How does a nanobody grip a surface that is both oily and highly acidic? This site on a bacterial HicB family antitoxin, from a type II toxin-antitoxin system, sets a helix beside a strand, with carboxylates surrounding a small hydrophobic patch. Nothing here is measured: structures and outcomes alike are computed predictions.

Target: MENKLKLTIVYTPCEEGGYTAYIKEMRGVISEGETKQEARENVLDALGLMLEVDREESELEDSTTDKISDELIILV

Starting nanobody: QVQLVESGGGLVQAGGSLRLSCAASGRSMRTQTMGWFRQAQGKEREFVATIQPLGRRTYYTNSVKGRFTISRDDATNTVYLQMNSLKPEDTAIYYCAASQGFFGGPSKRAEYYDYWGQGTQVTVSS

Co-folded model of the target and the binder:
Amino acid sequence: MENKLKLTIVYTPCEEGGYTAYIKEMRGVISEGETKQEARENVLDALGLMLEVDREESELEDSTTDKISDELIILV
Amino acid sequence: QVQLVESGGGLVQAGGSLRLSCAASGRSMRTQTMGWFRQAQGKEREFVATIQPLGRRTYYTNSVKGRFTISRDDATNTVYLQMNSLKPEDTAIYYCAASQGFFGGPSKRAEYYDYWGQGTQVTVSS
Repeated sequence: MENKLKLTIVYTPCEEGGYTAYIKEMRGVISEGETKQEARENVLDALGLMLEVDREESELEDSTTDKISDELIILV
Repeated sequence: QVQLVESGGGLVQAGGSLRLSCAASGRSMRTQTMGWFRQAQGKEREFVATIQPLGRRTYYTNSVKGRFTISRDDATNTVYLQMNSLKPEDTAIYYCAASQGFFGGPSKRAEYYDYWGQGTQVTVSS
């Protein structure tokens, strides 16, 4: 069975030109760009920032120990 | 609940400097997108500068690039706008703003920001 990760980028044209974009499944991940491609690149950067913030907040949790972790690297 | 209070505005001669402060309470600004906007009389509120969570990247509108610097001090929960080489065109009410969103590139739109300060007047005389 194949495991898939699916996210949806929603683009909204701006009155002054260009696009806003957000990730439908993840609230608060937003960007703009002069083109769809630029907006896409920026929203993926915003997703990375959100994950980085969450990672740092998780590391501040006081826990001793025997944690084992792996990284999942997703190329987009 | 987040409250933002600006200070440091005033009257200054062209070519002078001012440092605006935005003190936040109720939540750490470390994980918030923070920005400065300004509104001159008779004009729409405009983007000045923004700083990403964790102090990663800063962005500036073109007219202030090289003259203004946004920064944050997480120990005092304060965001600053250092304004150098001030021009009469910089005269405006300056607003601090905060957003819970994560933005790639500059976050220029006022509608992206959830919390706003009361504003502080900056007047640059020629």

Numbering is sequential along each chain, and all changes are in the binder.

## Mutant 1

Problem: Arg56 in CDR2 rests on target Leu49, and Gly104 in CDR3 shares a backbone hydrogen bond with target Ile30. Do Arg56 to Asn and Gly104 to Gln hurt binding?

Solution: Yes, predicted binding suffers, and no reliable complex emerges. Glutamine may be too large so near the strand, though either change could be responsible.

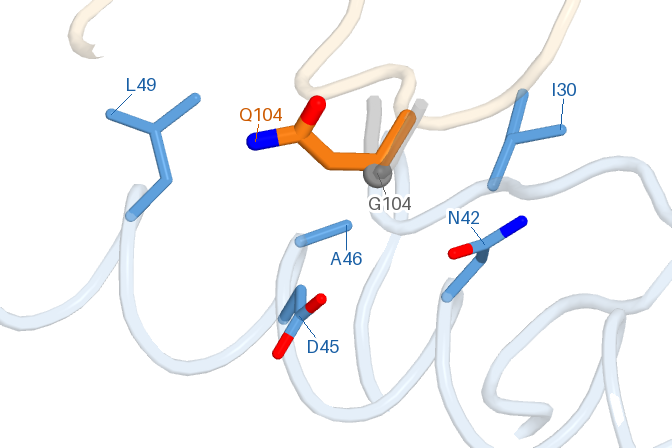
Gly104 to Gln near target Ile30, Asn42 and Asp45, with the old residue gray, the new orange and the target blue. These views use one predicted model apiece and draw its polar contacts as dashes; the text goes by what most predictions agree on, which may be fewer bonds.

## Mutant 2

Problem: Gly104 bonds to target Ile30, while Ala110 in CDR3 has no steady contact. How do Gly104 to Ser and Ala110 to Leu affect affinity?

Solution: Predicted affinity falls. The binder's placement is uncertain, so no contacts reveal which change matters.

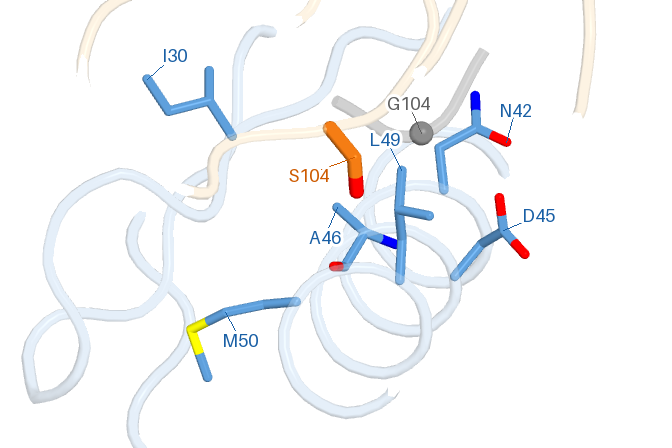
Gly104 to Ser, overlaid on the earlier pose near target Ile30, Asn42 and Asp45.

## Mutant 3

Problem: Gln32 in CDR1 has no steady contact. Phe102 in CDR3 pairs its backbone with target Gly28 and Ile30 and lies against Leu49, Met50 and Val53. Are Gln32 to Leu and Phe102 to Tyr worth keeping?

Solution: Yes, predicted binding improves, making this the running best. Tyr102 keeps those contacts and adds target Ala46, while Leu32 finds no partner. Binder Arg30 gains a salt bridge to target Glu57, and binder Gly104 switches its bond to target Ser31. Tyrosine may fill the patch better, but an indirect contribution from leucine is possible.

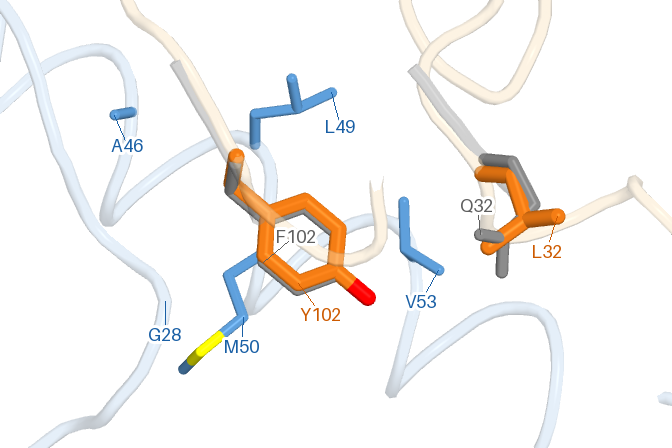
Phe102 to Tyr and Gln32 to Leu, with target Ala46, Leu49, Met50 and Val53.

## Mutant 4

Problem: In CDR2, Arg56 now forms a salt bridge with target Glu52, and Arg57 with target Asp45. What is the verdict on Arg56 to Lys and Arg57 to Asn?

Solution: Neutral. Predicted binding is about the same, and the running best stands. Lys56 keeps its bridge and touches target Leu49. Asn57 loses contact, suggesting that the Asp45 bridge is dispensable.

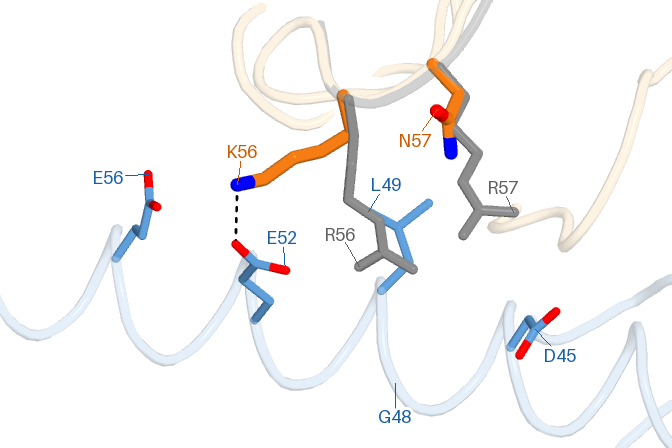
Arg56 to Lys and Arg57 to Asn, with target Asp45, Leu49 and Glu52.

## Mutant 5

Problem: Leu54 in CDR2 touches target Glu52, Val53 and Glu56, and Phe103 in CDR3 covers target Ile30. Is the binder improved by Leu54 to Tyr and Phe103 to Leu?

Solution: It appears not; predicted binding worsens greatly. Tyr54 keeps the same neighbors, but Leu103 only grazes the target, and binder Gly104 loses its hydrogen bond. The strand probably needs a broad ring against it.

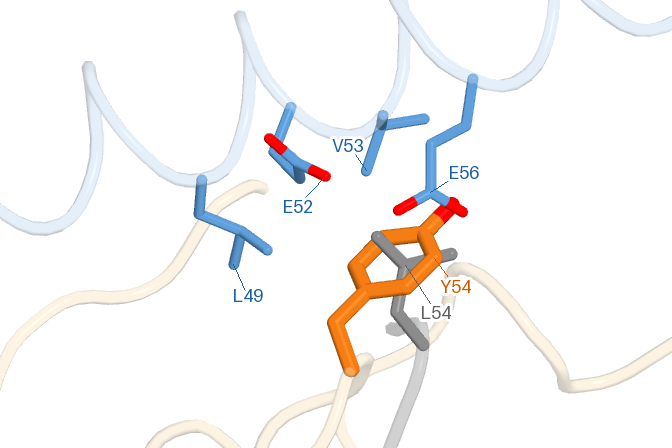
Leu54 to Tyr beside target Glu52, Val53 and Glu56.

## Mutant 6

Problem: Thr31 in CDR1 touches target Val53 and Glu57, and Tyr102 occupies the hydrophobic patch. Are Thr31 to Gln and Tyr102 to Arg an upgrade?

Solution: No, a large predicted downgrade, with no dependable pose. Burying arginine's charge among nonpolar side chains is a plausible cause.

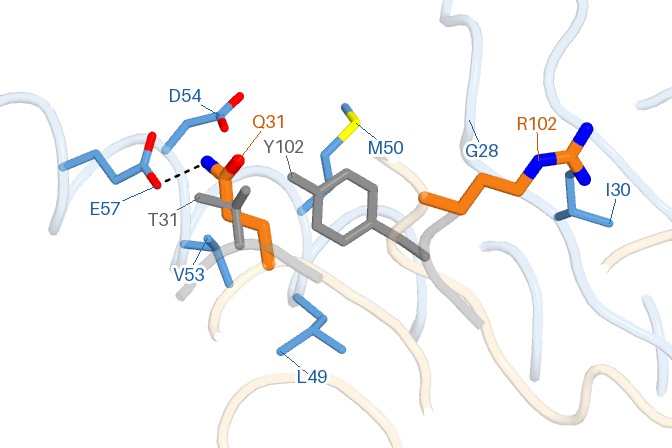
Tyr102 to Arg and Thr31 to Gln, with target Leu49, Met50, Val53 and Glu57.

## Mutant 7

Problem: Arg30 in CDR1 bridges target Glu56 and Glu57 and touches Leu60. Pro53 in CDR2 meets target Leu49 and Val53. Do Arg30 to Lys and Pro53 to Gly hurt binding?

Solution: Yes, predicted binding suffers badly. Lys30 retains only the Glu56 bridge, and Gly53 scarcely reaches Leu49. Losing proline's surface and stiffness may compound lysine's shorter reach.

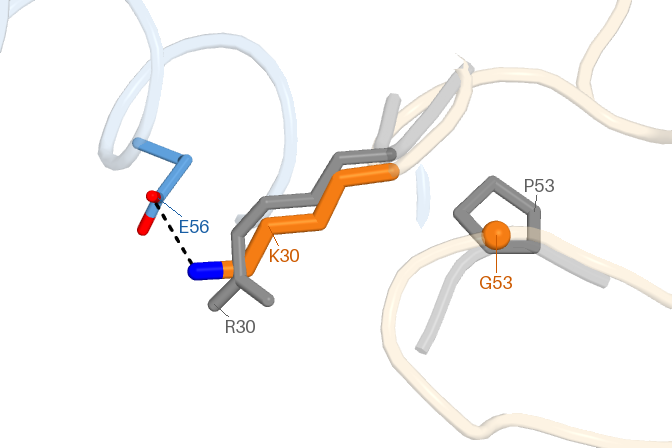
Arg30 to Lys and Pro53 to Gly near target Glu56, with the old binder overlaid on the new pose.

## Mutant 8

Problem: Gln52 in CDR2 touches target Leu49, and Gly104 bonds to target Ser31. What do Gln52 to Glu and Gly104 to Leu do to affinity?

Solution: Predicted affinity falls sharply, and the complex is uncertain. The acidic helix may repel glutamate, and leucine may crowd a tight space.

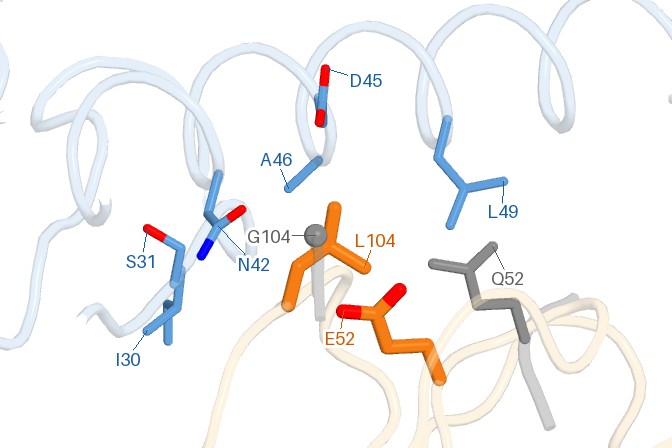
Gly104 to Leu and Gln52 to Glu, with target Ser31, Asp45 and Leu49.

## Mutant 9

Problem: Leu54 lies against target Glu52, Val53 and Glu56, while Gly101 in CDR3 just brushes target Gly28. Are Leu54 to Lys and Gly101 to Leu worth adopting?

Solution: Yes, predicted binding improves, and both join the running best. Lys54 bridges target Glu56 and Glu57, although binder Arg30 loses its Glu56 bridge. Leu101 covers target Gly28 and Ile30. Both charge pairing and added nonpolar contact could help.

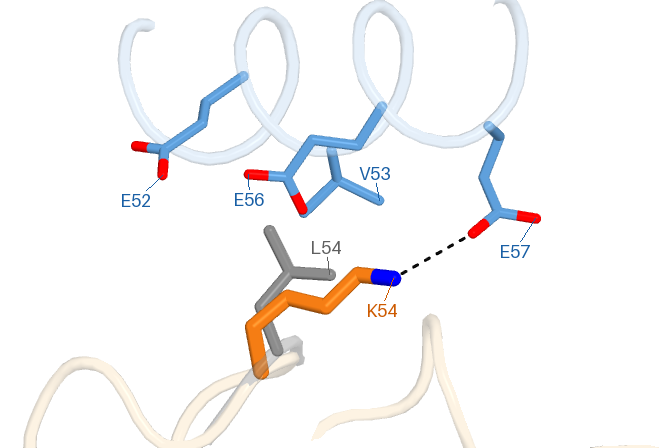
Leu54 to Lys beside target Val53, Glu56 and Glu57.

## Mutant 10

Problem: Tyr102 sits against target Leu49, Met50 and Val53, and Gly105 in CDR3 skims target Asn42. What is the verdict on Tyr102 to His and Gly105 to Thr?

Solution: Unfavorable, with much weaker predicted binding. His102 keeps the backbone bonds but packs only against Met50. Thr105 bonds to target Ser31 and touches Asn42, apparently too little to offset the smaller, more polar ring.

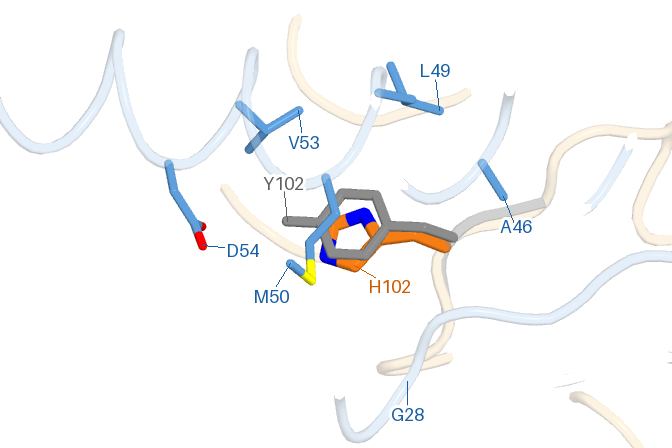
Tyr102 to His beside target Leu49, Met50 and Val53.

## Mutant 11

Problem: Gly104 bonds through its backbone to target Ser31, and Ser107 in CDR3 has no steady partner. Do Gly104 to Ser and Ser107 to Met improve the binder?

Solution: It appears so; predicted binding strengthens, and this becomes the running best. Ser104 keeps that bond, nestles against target Asn42, Asp45 and Ala46, and hydrogen-bonds to Asp45. Binder Phe103 gains target Ser31 and Glu32, while Met107 makes no lasting contact. Serine seems to suit this small polar space. It also appears in mutant 2, so the accompanying change or surrounding sequence presumably matters.

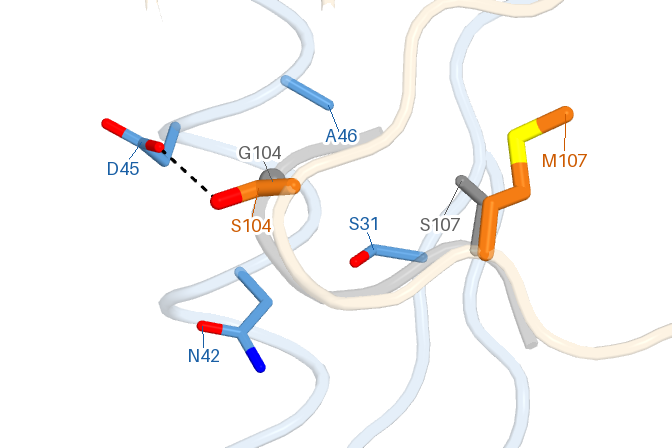
Gly104 to Ser and Ser107 to Met, with target Ser31, Asn42, Asp45 and Ala46.

## Mutant 12

Problem: Arg30 bridges target Glu57, and Arg109 in CDR3 bridges target Glu32. Are Arg30 to Asp and Arg109 to Ser an upgrade?

Solution: No, a steep predicted downgrade. Asp30 puts negative charge beside Glu57, Ser109 loses contact, and binder Lys54 also loses its Glu57 bridge. Repulsion and lost charge pairing probably combine.

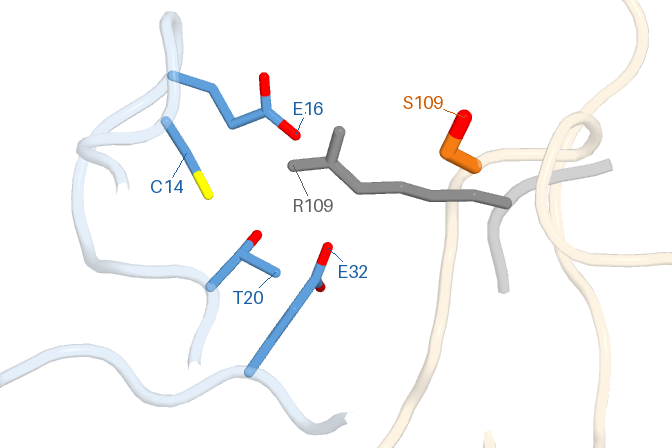
Arg109 to Ser near target Glu16 and Glu32.

## Mutant 13

Problem: Leu101 covers target Gly28 and Ile30, and Arg109 pairs with target Glu32. Do Leu101 to Pro and Arg109 to Asn hurt binding?

Solution: Yes, predicted binding suffers heavily. Pro101 hardly reaches Gly28, Asn109 has no partner, and the binder shifts. A loosened hold along the strand is the likely reason.

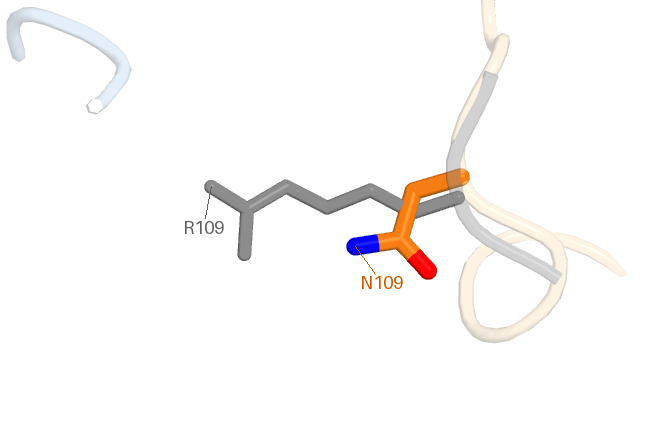
Arg109 to Asn, with the old binder overlaid on the new pose.

## Mutant 14

Problem: Lys54 touches target Val53 and bridges Glu57, while Phe103 lies along target Ile30, Ser31 and Glu32. How does affinity respond to Lys54 to Leu and Phe103 to Tyr?

Solution: Predicted affinity holds steady, and neither change is kept. Tyr103 preserves the ring's contacts, and Leu54 meets target Glu52, Val53 and Glu56. Lysine therefore seems optional, hinting that Leu101 matters more in mutant 9.

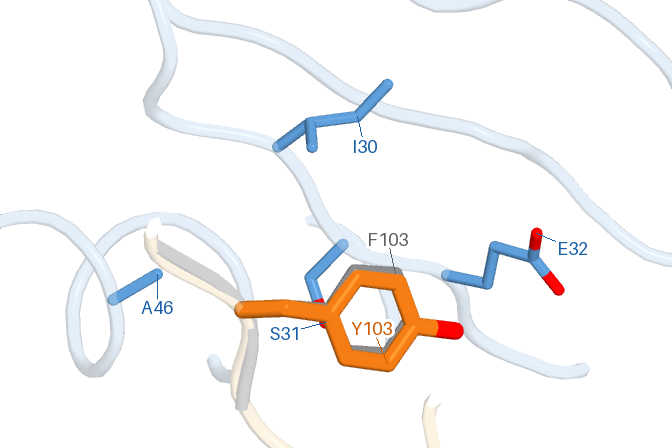
Phe103 to Tyr beside target Ile30, Ser31 and Glu32.

## Mutant 15

Problem: Arg57 bridges target Asp45, and Phe103 covers the target strand. Are Arg57 to Pro and Phe103 to Pro worth keeping?

Solution: No, predicted binding declines steeply, leaving no trustworthy pose. The prolines remove a charge and an aromatic ring, and may distort both loops.

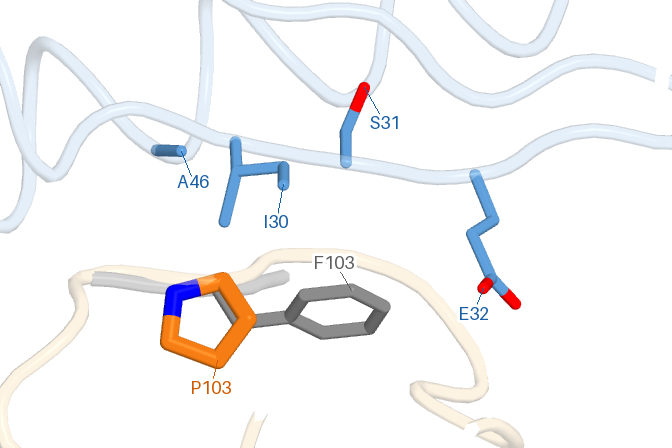
Phe103 to Pro near target Ile30, Ser31 and Glu32.

## Mutant 16

Problem: Tyr102 fills the hydrophobic patch, and Arg109 bridges target Glu32. What is the verdict on Tyr102 to Asn and Arg109 to Tyr?

Solution: Unfavorable, with far weaker predicted binding and no settled complex. Asparagine is probably too small and polar for the patch, and tyrosine cannot replace a salt bridge.

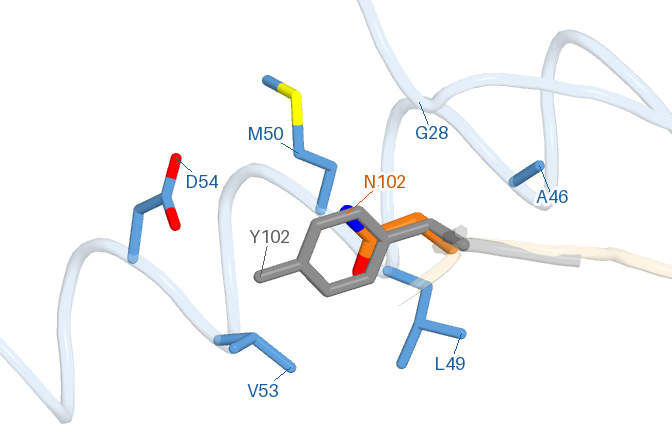
Tyr102 to Asn near target Leu49, Met50 and Val53.

## Mutant 17

Problem: Arg56 touches target Leu49 and Glu52 and bridges Glu56, while Leu101 covers target Gly28 and Ile30. Is the binder improved by Arg56 to Phe and Leu101 to Ser?

Solution: It appears not; predicted binding worsens greatly. Phe56 spreads along the helix without a salt bridge, and Ser101 gives up Ile30. Either loss could explain the drop.

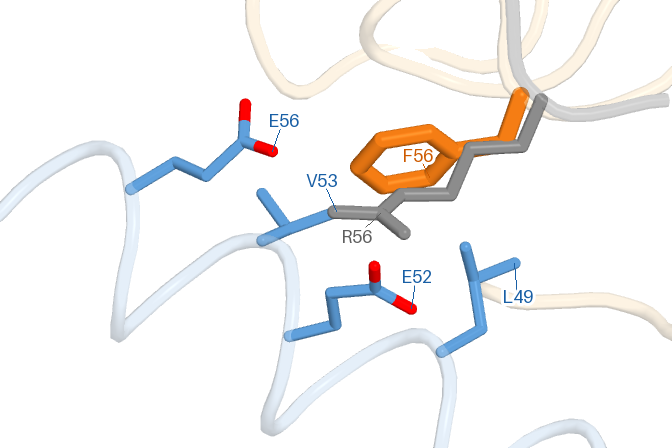
Arg56 to Phe beside target Leu49, Glu52, Val53 and Glu56.

## What this target wants

The overall best is mutant 11, predicted to bind far better than the start. It carries Gln32 to Leu, Leu54 to Lys, Gly101 to Leu, Phe102 to Tyr, Gly104 to Ser and Ser107 to Met.

Final nanobody: QVQLVESGGGLVQAGGSLRLSCAASGRSMRTLTMGWFRQAQGKEREFVATIQPKGRRTYYTNSVKGRFTISRDDATNTVYLQMNSLKPEDTAIYYCAASQLYFSGPMKRAEYYDYWGQGTQVTVSS

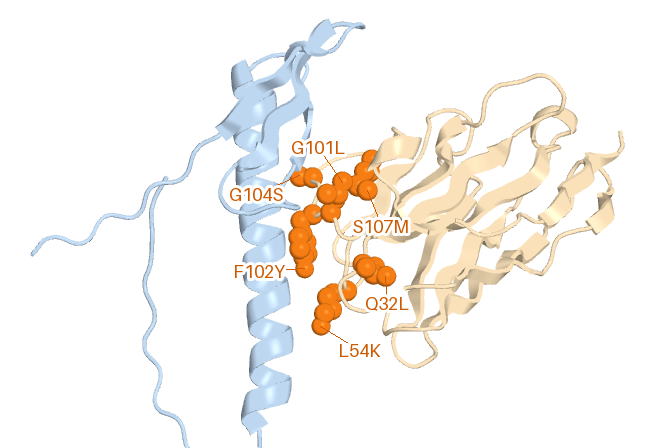
The final complex, with the target pale blue, the binder pale orange and changed side chains as orange spheres.

Because changes come in pairs, individual preferences are inferences. The predictions favor a CDR3 core with leucine at 101 over target Ile30, a large aromatic at 102 on the helix's hydrophobic patch, and phenylalanine or tyrosine at 103 along the strand. Position 104 does best small, with serine able to bond to target Asp45.

Around that core, they favor positive side chains facing the target's glutamates, particularly at binder positions 30, 56 and 109, while 54 and 57 look more tolerant. They disfavor acidic residues facing the helix, smaller polar or charged residues at 102, bulk at 104, and prolines within the CDR3 core.